A lone methionine sat near the middle of the site examined here, on a helix that also carried a valine, a lysine and an arginine. The target was a DUF6305 domain-containing protein from unclassified Candidatus Aminicenantes, possibly a single domain of it, and the binder was a 70-residue minibinder.

Target sequence: MKRTIVTLKSLATIIMILSAGAQPKPPQFSPPALITSAGQNAEVQMVAVLAKRAGLDHNLNKLATAEDLSGQRTLILVLGASLKGLGAAGLDISKEMNRVQGLVEAARQKNIPVLCLHLGGEERRGAQSDEFIKAFLPAARMAIVVKSGNKDGLFTRLCQEHSIVLVEVEKTVEALEPLKKAFALS

Starting binder: MLDEFDEFMKPFKDLYEFAFKAAKALGKDGKEKILDVFLEVMATPEKDDETDEEYKARKKKEIKEYLKKQ

Modelled complex:
């Protein structure tokens, strides 16, 4: 019996081609979900509020590391840099990049799918926030994005390149429905 | 319903109280309107060179405009 070995990029390409031909619904995720930020933004707490309203079994941990993936079936990353949030957490950009890189790598090794959100819109774009987006969005299976944060098409290009299902919403509160659908919740 | 929200709102206390008073003054009541204001207006990021005072002033203006449209 031979095991088929596919590189990460080759697998992503194959999934994108197949998904483009038969894309009826978003991917499924399973609770419980570990929720953290990539950039210590305030929006991570909005996602926890949305998760509670969705009936999603979740754990919010703003300083989550690989050990916190134990027992988790989904990793939710809320993308966007806040210098005030980083300072309050005792972090800088470099330390936060290292924290999230370690967490995403552990999730990959454990086959824990990643769901990304970018809810800060246009105001959560810029050199520092885009650094986190470019670094960590590629690990996602699905992204929920407020449209004003995607005016330049960055999310569209990255999601196409990496076979990520992109869902755009007009307002933060409208992320509730795609979040519920992603977890098959009523 | 708002226990996690109340803990989260601590750093936004002044804006939360302003939003609650503005909603009541416009005859709008209920936690759903305050939650909508929070999710749409108050929790959006500060601009790079914005002081805390400038941020609060901008958010108070945005809260009033949002509530008038509702």
């Amino acid at each position: 019996m031979k095991r088929t070995i596919v590189t990460l990029k080759s697998l992503a390409t194959i999934i994108m081609i197949l998904s483009a031909g038969a894309q009826p619904k978003p991917p499924q995720f399973s609770p419980p979900a570990l929720i953290t930020s990539a950039g210590q933004n305030a929006e991570v707490q909005m996602v926890a509020v949305l998760a509670k309203r969705a009936g999603l079994d979740h754990n919010l941990n703003k300083l989550a590391t690989a050990e916190d993936l134990s027992g988790q079936r989904t990793l939710i990353l809320v993308l966007g840099a806040s210098l005030k949030g980083l300072g309050a957490a005792g972090l800088d950009i470099s330390k936060e990049m290292n924290r999230v890189q370690g967490l995403v790598e552990a999730a990959r090794q454990k086959n824990i799918p990643v769901l990304c959100l970018h809810l800060g819109g246009e105001e959560r774009r810029g050199a520092q926030s885009d650094e986190f987006i470019k670094a960590f969005l590629p690990a996602a299976r699905m992204a929920i994005v407020v449209k004003s944060g995607n005016k330049d098409g960055l999310f569209t290009r990255l999601c196409q390149e990496h076979s990520i299902v992109l869902v755009e919403v007009e307002k933060t509160v409208e992320a509730l429905e795609p979040l519920k659908k992603a977890f098959a919740l009523s | 319903m708002l226990d996690e929200f109340d803990e989260f709102m601590k750093p936004f206390k002044d804006l939360y109280e302003f939003a609650f008073k503005a909603a009541k003054a416009l005859g709008k009541d209920g936690k759903e309107k305050i939650l909508d204001v929070f999710l749409e207006v108050m929790a959006t990021p500060e601009k790079d060179d914005e002081t805390d005072e400038e941020y609060k002033a901008r958010k108070k203006k945005e809260i009033k405009e949002y509530l008038k449209k509702q």

Every structure and binding outcome below came from computation, not experiment. Each step made substitutions in the template, the best binder so far, beginning with a design that had no reliable pose on the target.

## Step 1: Position 46

The p.Glu46Leu variant was predicted to lose affinity. It replaced an acidic loop residue with a hydrophobic one, but neither version docked convincingly, so contacts could not explain the loss.

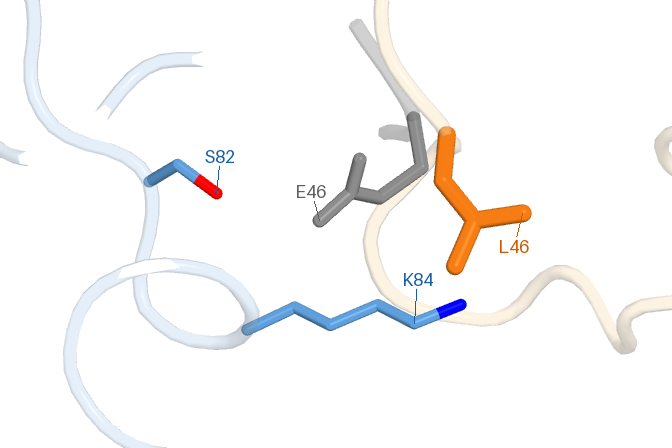
Binder p.Glu46Leu is shown with target Ser82 and Lys84, with the old side chain gray, the new one orange and target residues blue, as in all close-ups. These views use one predicted model apiece and draw its polar contacts as dashes; the text counts only contacts that most of the models share.

## Step 2: Positions 8, 12 and 40

Consider p.Phe8Ala, p.Phe12Asn and p.Glu40Asn, which together improved predicted binding. With two aromatic rings and a negative charge removed, a pose emerged. Ala8 in helix 1 grazed target Gln45 and Val49, Asn40 in helix 3 brushed target Lys171 and Val173, and the loop residue Asn12 made no lasting contact. Credit could not be divided, and all three entered the template.

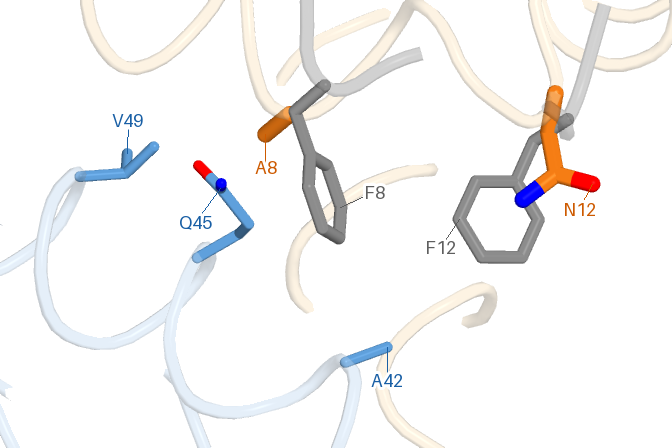
Binder p.Phe8Ala and p.Phe12Asn are shown with target Ala42, Gln45 and Val49.

## Step 3: Positions 8 and 38

When p.Ala8Gln and p.Phe38Met were assessed, the binder underperformed the template in the prediction. Phe38 in helix 3 had rested against target Met46 and Val49, and the variant had no dependable pose. A flexible methionine may have covered that hydrophobic patch less well, although the larger, polar Gln8 could also have been responsible.

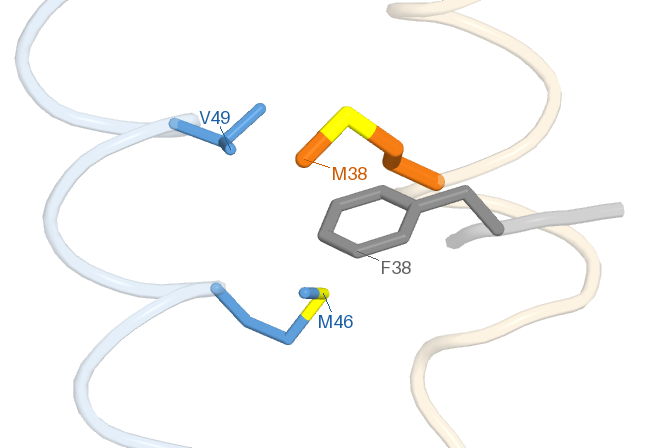
Binder p.Phe38Met is shown with target Met46 and Val49.

## Step 4: Positions 8, 17, 43 and 67

The variant with p.Ala8Leu, p.Glu17Asp, p.Ala43Ser and p.Leu67Phe was expected to bind more weakly than the template. It could not be placed reliably. Binder Ala43 in helix 3 had packed against target Met46 and Thr172, and Ala8 had made light contact, whereas Glu17 and Leu67 had made nothing steady. Suspicion therefore fell on positions 8 and 43, without proof.

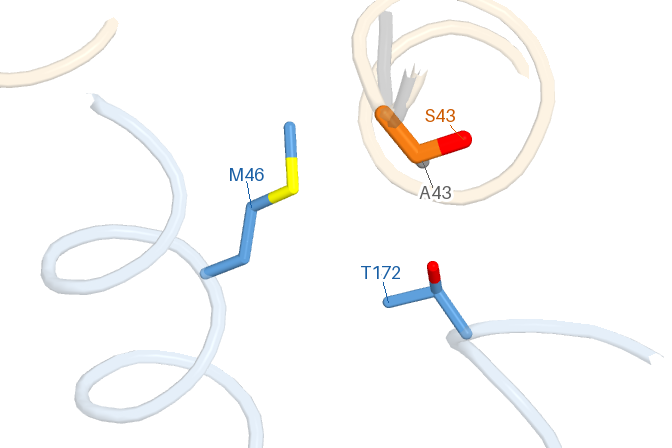
Binder p.Ala43Ser is shown with target Met46 and Thr172.

## Step 5: Position 39

Relative to the template, p.Leu39Ile made a far better predicted binder. Leu39 in helix 3 had reached only target Val173. In a shifted pose, Ile39 lay against target Met46, Val49, Leu50, Arg53, Thr172 and Val173. Binder Glu32 and Asp36 gained salt bridges to target Arg53, and binder Met9 met target Val49, while binder Glu4 lost its packing.

Leucine and isoleucine are isomers, so shape was the likely cause: branching nearer the backbone apparently suited this largely hydrophobic surface. The variant became the template.

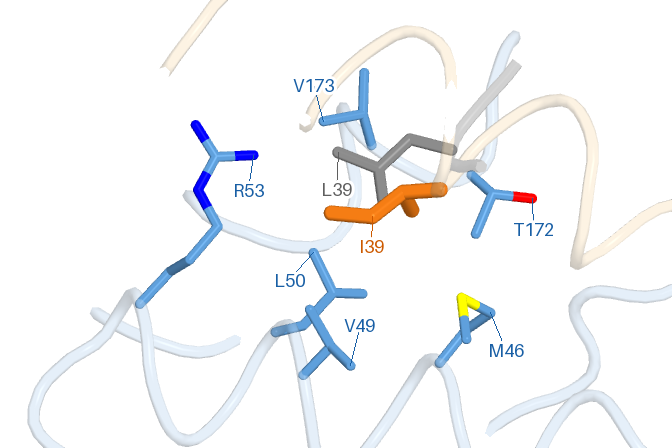
Binder p.Leu39Ile is shown with target Met46, Val49, Leu50, Arg53, Thr172 and Val173.

## Step 6: Positions 8, 39, 44 and 66

The variant combining p.Ala8Tyr, p.Ile39Gln, p.Thr44His and p.Tyr66Asp lost affinity in the model. Tyr8 hydrogen-bonded to target His58 and His44 to target Glu123, while Asp66 made no steady contact. Gln39 hydrogen-bonded to target Thr172 and the Val173 backbone but abandoned the helix bearing Met46. The pose moved, and the salt bridges to target Arg53 disappeared. The new polar contacts probably failed to repay the lost packing.

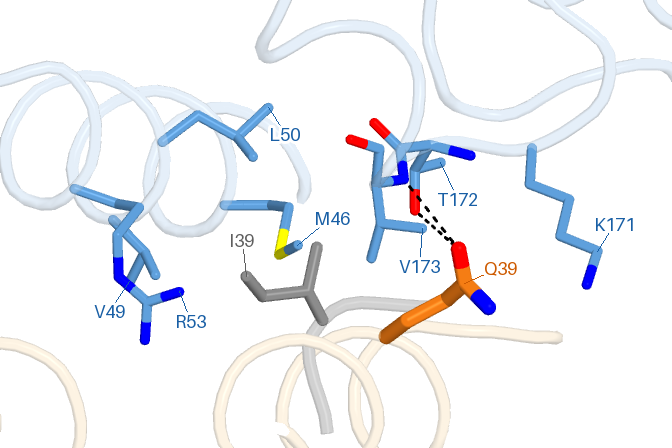
Binder p.Ile39Gln is shown with target Met46, Val49, Leu50, Arg53, Thr172 and Val173.

## Step 7: Positions 35 and 36

Consider p.Leu35Glu with p.Asp36Asn, which greatly worsened predicted binding. The pair moved a negative charge one place along helix 3. Glu35 formed a salt bridge to target Arg53 where leucine had packed, and Asn36 offered that arginine only a hydrogen bond. Binder Glu32 also lost its bridge, and binder Phe38 left target Met46, so the relocated charge seemed insufficient in this template.

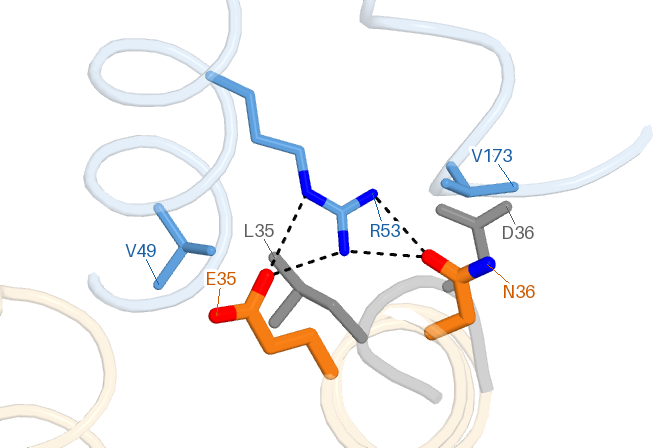
Binder p.Asp36Asn and p.Leu35Glu are shown with target Val49, Arg53 and Val173.

## Step 8: Positions 36, 46 and 66

Assessed together, p.Asp36Asn, p.Glu46Gln and p.Tyr66Glu left the binder below the template in computed binding. Asn36 again hydrogen-bonded to target Arg53. Binder Glu46 had made a salt bridge to target Arg124 and a hydrogen bond to target Ser82, whereas Gln46 bonded to target Lys84 instead. Glu66 in helix 4 lost the tyrosine's faint contact with target Lys171. Neutralizing acids that faced arginines was a plausible cost.

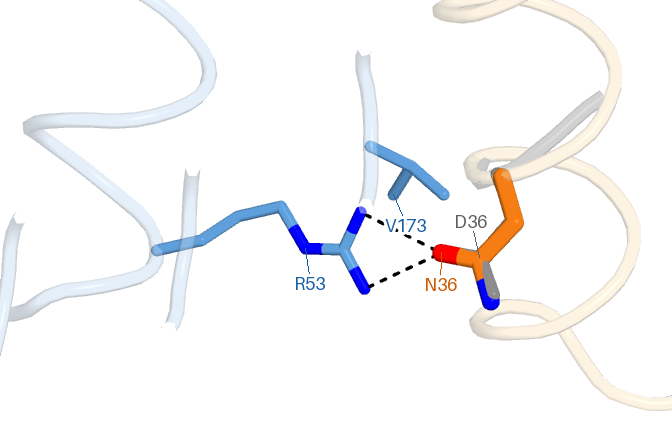
Binder p.Asp36Asn is shown with target Arg53 and Val173.

## Step 9: Positions 43 and 46

The variant with p.Ala43Ser and p.Glu46Gln was expected to bind much more weakly than the template. Ser43 packed against target Thr172 as alanine had, and Gln46 again traded target Ser82 and Arg124 for Lys84. The binder also shifted, breaking the salt bridges from its Glu32 and Asp36 to target Arg53.

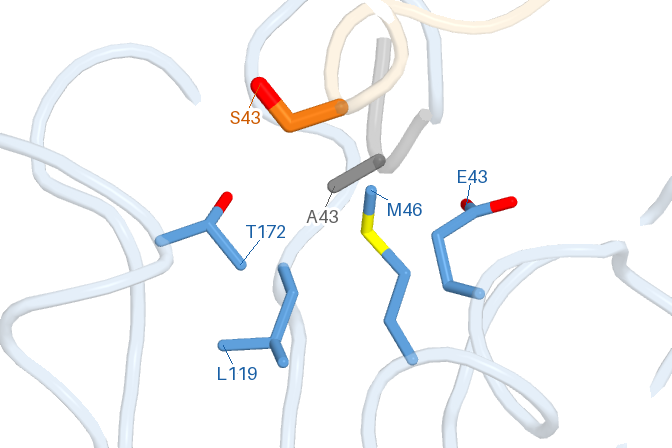
Binder p.Ala43Ser is shown with target Glu43, Met46, Leu119 and Thr172.

## Step 10: Position 36

Relative to the template, p.Asp36Asn alone made a far poorer predicted binder. No reliable pose remained. Aspartate had paired with target Arg53 and packed against target Val173. Because asparagine is almost the same size, the missing charge was the likely cause in this background.

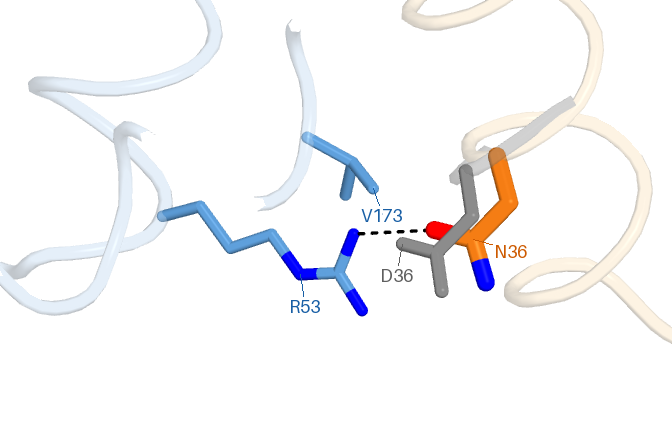
Binder p.Asp36Asn is shown with target Arg53 and Val173.

## Step 11: Positions 8 and 46

The variant with p.Ala8Leu and p.Glu46Gln lost much of its predicted affinity. Leu8 packed more fully than alanine, meeting target Gln45, Met46 and Val49, while Gln46 gave up the bridge to target Arg124. Binder Met9, Leu35 and Asp36 all lost packing contacts, suggesting that the gain at position 8 came at a price elsewhere.

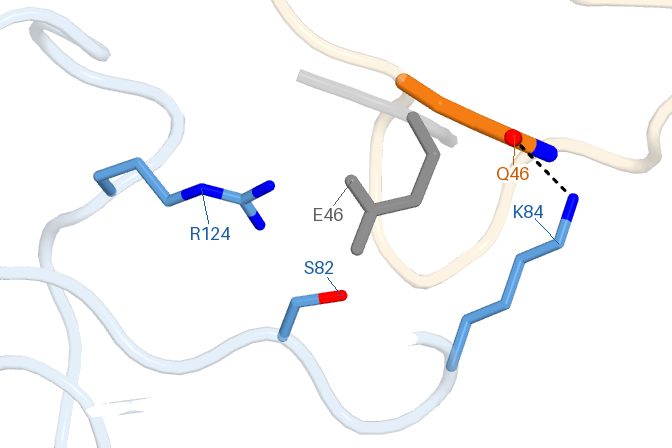
Binder p.Glu46Gln is shown with target Ser82, Lys84 and Arg124.

## Step 12: Position 43

Consider p.Ala43Ser by itself, which sharply worsened modelled binding. Serine still lay against target Thr172, but the pose shifted and binder Glu32 and Leu35 left target Arg53. The added hydroxyl found no hydrogen-bond partner on the target, which may have made it costly to accommodate.

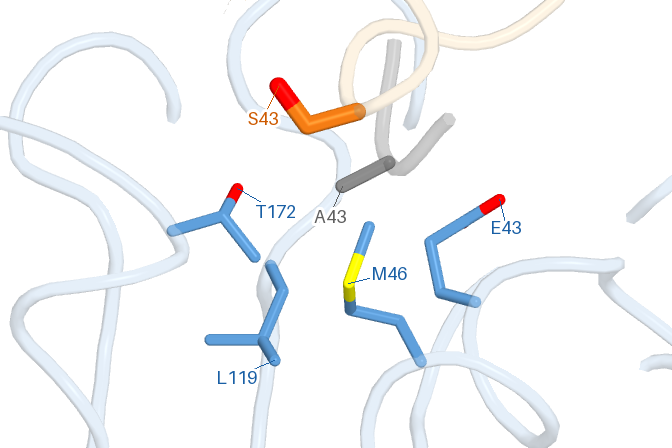
Binder p.Ala43Ser is shown with target Glu43, Met46, Leu119 and Thr172.

## Step 13: Positions 8, 43 and 46

With p.Ala8Leu, p.Ala43Ser and p.Glu46Gln assessed together, the binder fell far short of the template in the prediction. Leu8 and Gln46 behaved as in step 11, and Ser43 only packed against target Thr172. Binder Glu4 gained contacts, but binder Met9 left target Val49 and binder Phe38 left target Met46. The larger residue at position 8 did not offset the other changes.

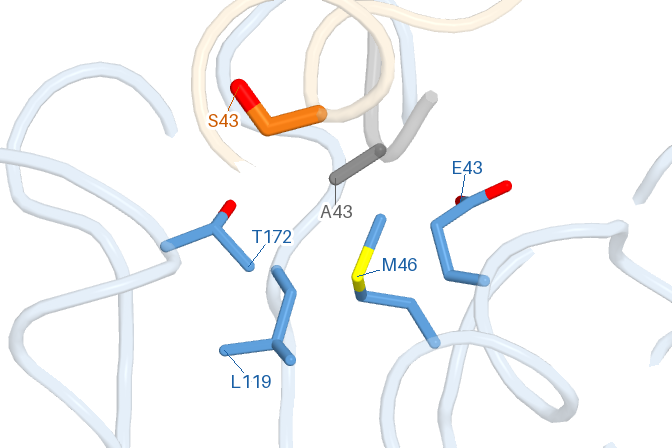
Binder p.Ala43Ser is shown with target Glu43, Met46, Leu119 and Thr172.

## Step 14: Positions 36 and 46

The variant with p.Asp36Asn and p.Glu46Gln was expected to show far weaker binding than the template. It lacked the acids that had paired with target Arg53 and Arg124, and it had no dependable pose. Since p.Asp36Asn alone had done the same, the glutamine's contribution was unclear.

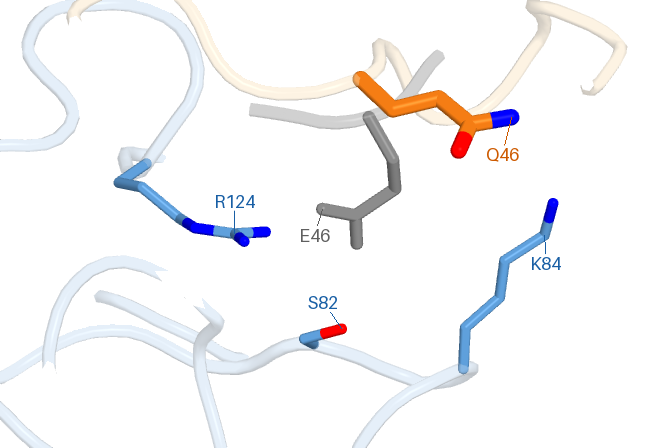
Binder p.Glu46Gln is shown with target Ser82, Lys84 and Arg124.

## Step 15: Positions 36 and 66

Relative to the template, p.Asp36Asn with p.Tyr66Glu made a better predicted binder. Asn36 hydrogen-bonded to target Arg53 and kept its packing against Val173, and binder Ala8 settled against target Ala48. Both substitutions were carried forward.

Comparison with step 10 showed that p.Tyr66Glu made the difference, although Glu66 had no steady contact to explain it. It may have restored the overall charge or attracted target Lys171 from a distance. Step 8 differed only by p.Glu46Gln, which was therefore unfavorable in this background.

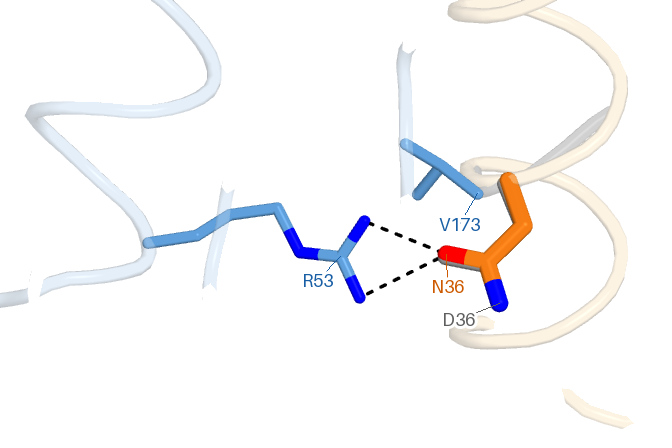
Binder p.Asp36Asn is shown with target Arg53 and Val173.

## Step 16: Positions 6, 35, 43 and 46

The variant with p.Asp6Glu, p.Leu35Glu, p.Ala43Ser and p.Glu46Gln gained predicted affinity. Glu35 formed a salt bridge to target Arg53, and Ser43 now hydrogen-bonded to target Thr172. Neither Glu6 nor Gln46 held a steady contact. Binder Glu4 engaged target Gln45, Ala48 and Val49, while binder Ala8, Met9 and Pro11 lost packing contacts.

Three of these substitutions had appeared in poorer variants, so their value evidently depended on context, and the serine's newly satisfied hydroxyl may have helped. None could be credited alone, and all four entered the template.

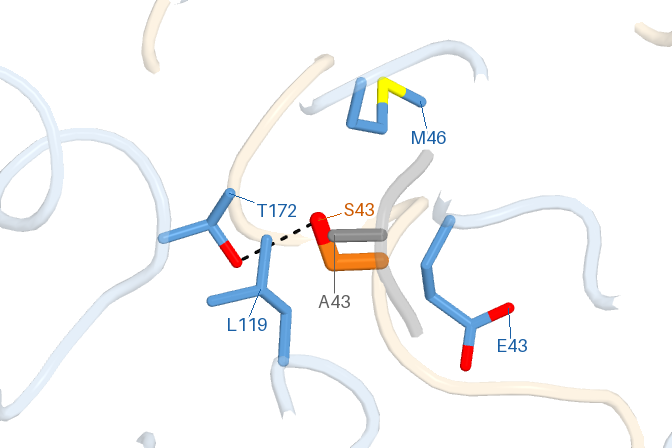
Binder p.Ala43Ser is shown with target Glu43, Met46, Leu119 and Thr172.

## Step 17: Positions 4, 40, 44 and 58

Consider p.Glu4Leu, p.Asn40Ser, p.Thr44Glu and p.Arg58Tyr, which severely worsened predicted binding. The variant had no reliable pose. Glu4 had made a salt bridge to target Lys52 and a hydrogen bond to target His58, neither possible for a leucine side chain. Asn40 had hydrogen-bonded to the backbone of target Thr172 and Val173, perhaps beyond serine's reach. Binder Thr44 and Arg58 had only grazed target Glu123, making positions 4 and 40 the likelier causes.

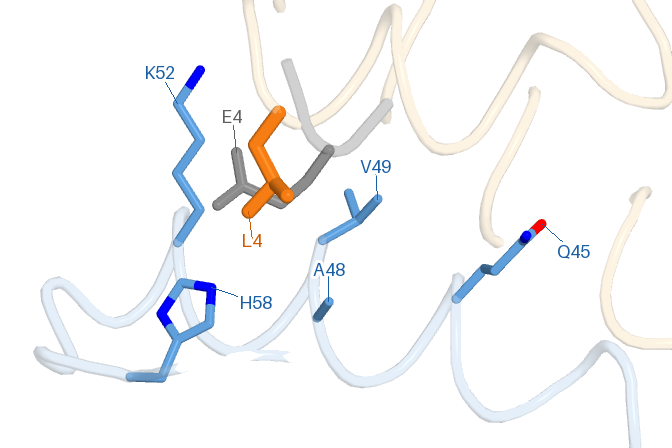
Binder p.Glu4Leu is shown with target Gln45, Ala48, Val49, Lys52 and His58.

## What the target favored

The step 16 design was the best overall, with a confidently modelled interface and far better predicted binding than the start.

Final binder: MLDEFEEAMKPNKDLYEFAFKAAKALGKDGKEKIENVFINVMSTPQKDDETDEEYKARKKKEIKEELKKQ

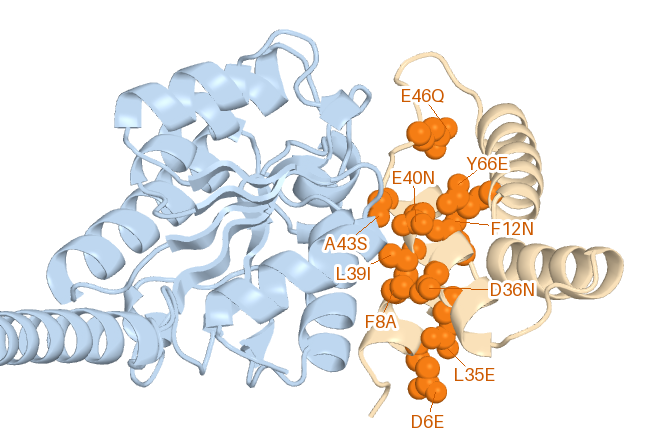
The final complex is shown with the target pale blue, the binder pale orange and side chains that differ from the start as orange spheres.

The predictions favored a branched hydrophobic residue, isoleucine, at binder position 39, against target Met46, Thr172 and Val173. Helix 1 extended this packing, with Phe5 on target Val49 and a small Ala8 on target Met46. Around this core they favored acids facing basic residues: binder Glu4 at target Lys52, Glu35 at Arg53 and, in the final pose, Glu66 at Lys171. Short polar side chains supplied hydrogen bonds, from binder Asn36 to target Arg53, Asn40 to the backbone of target Thr172 and Val173, and Ser43 to target Thr172.

The predictions disfavored leucine at position 39, and variants with glutamine there or with residues larger than alanine at position 8 also fared worse, though always alongside other substitutions. They likewise argued against removing an acid that faced a target arginine without compensation, and against a hydroxyl at position 43 that lacked a partner.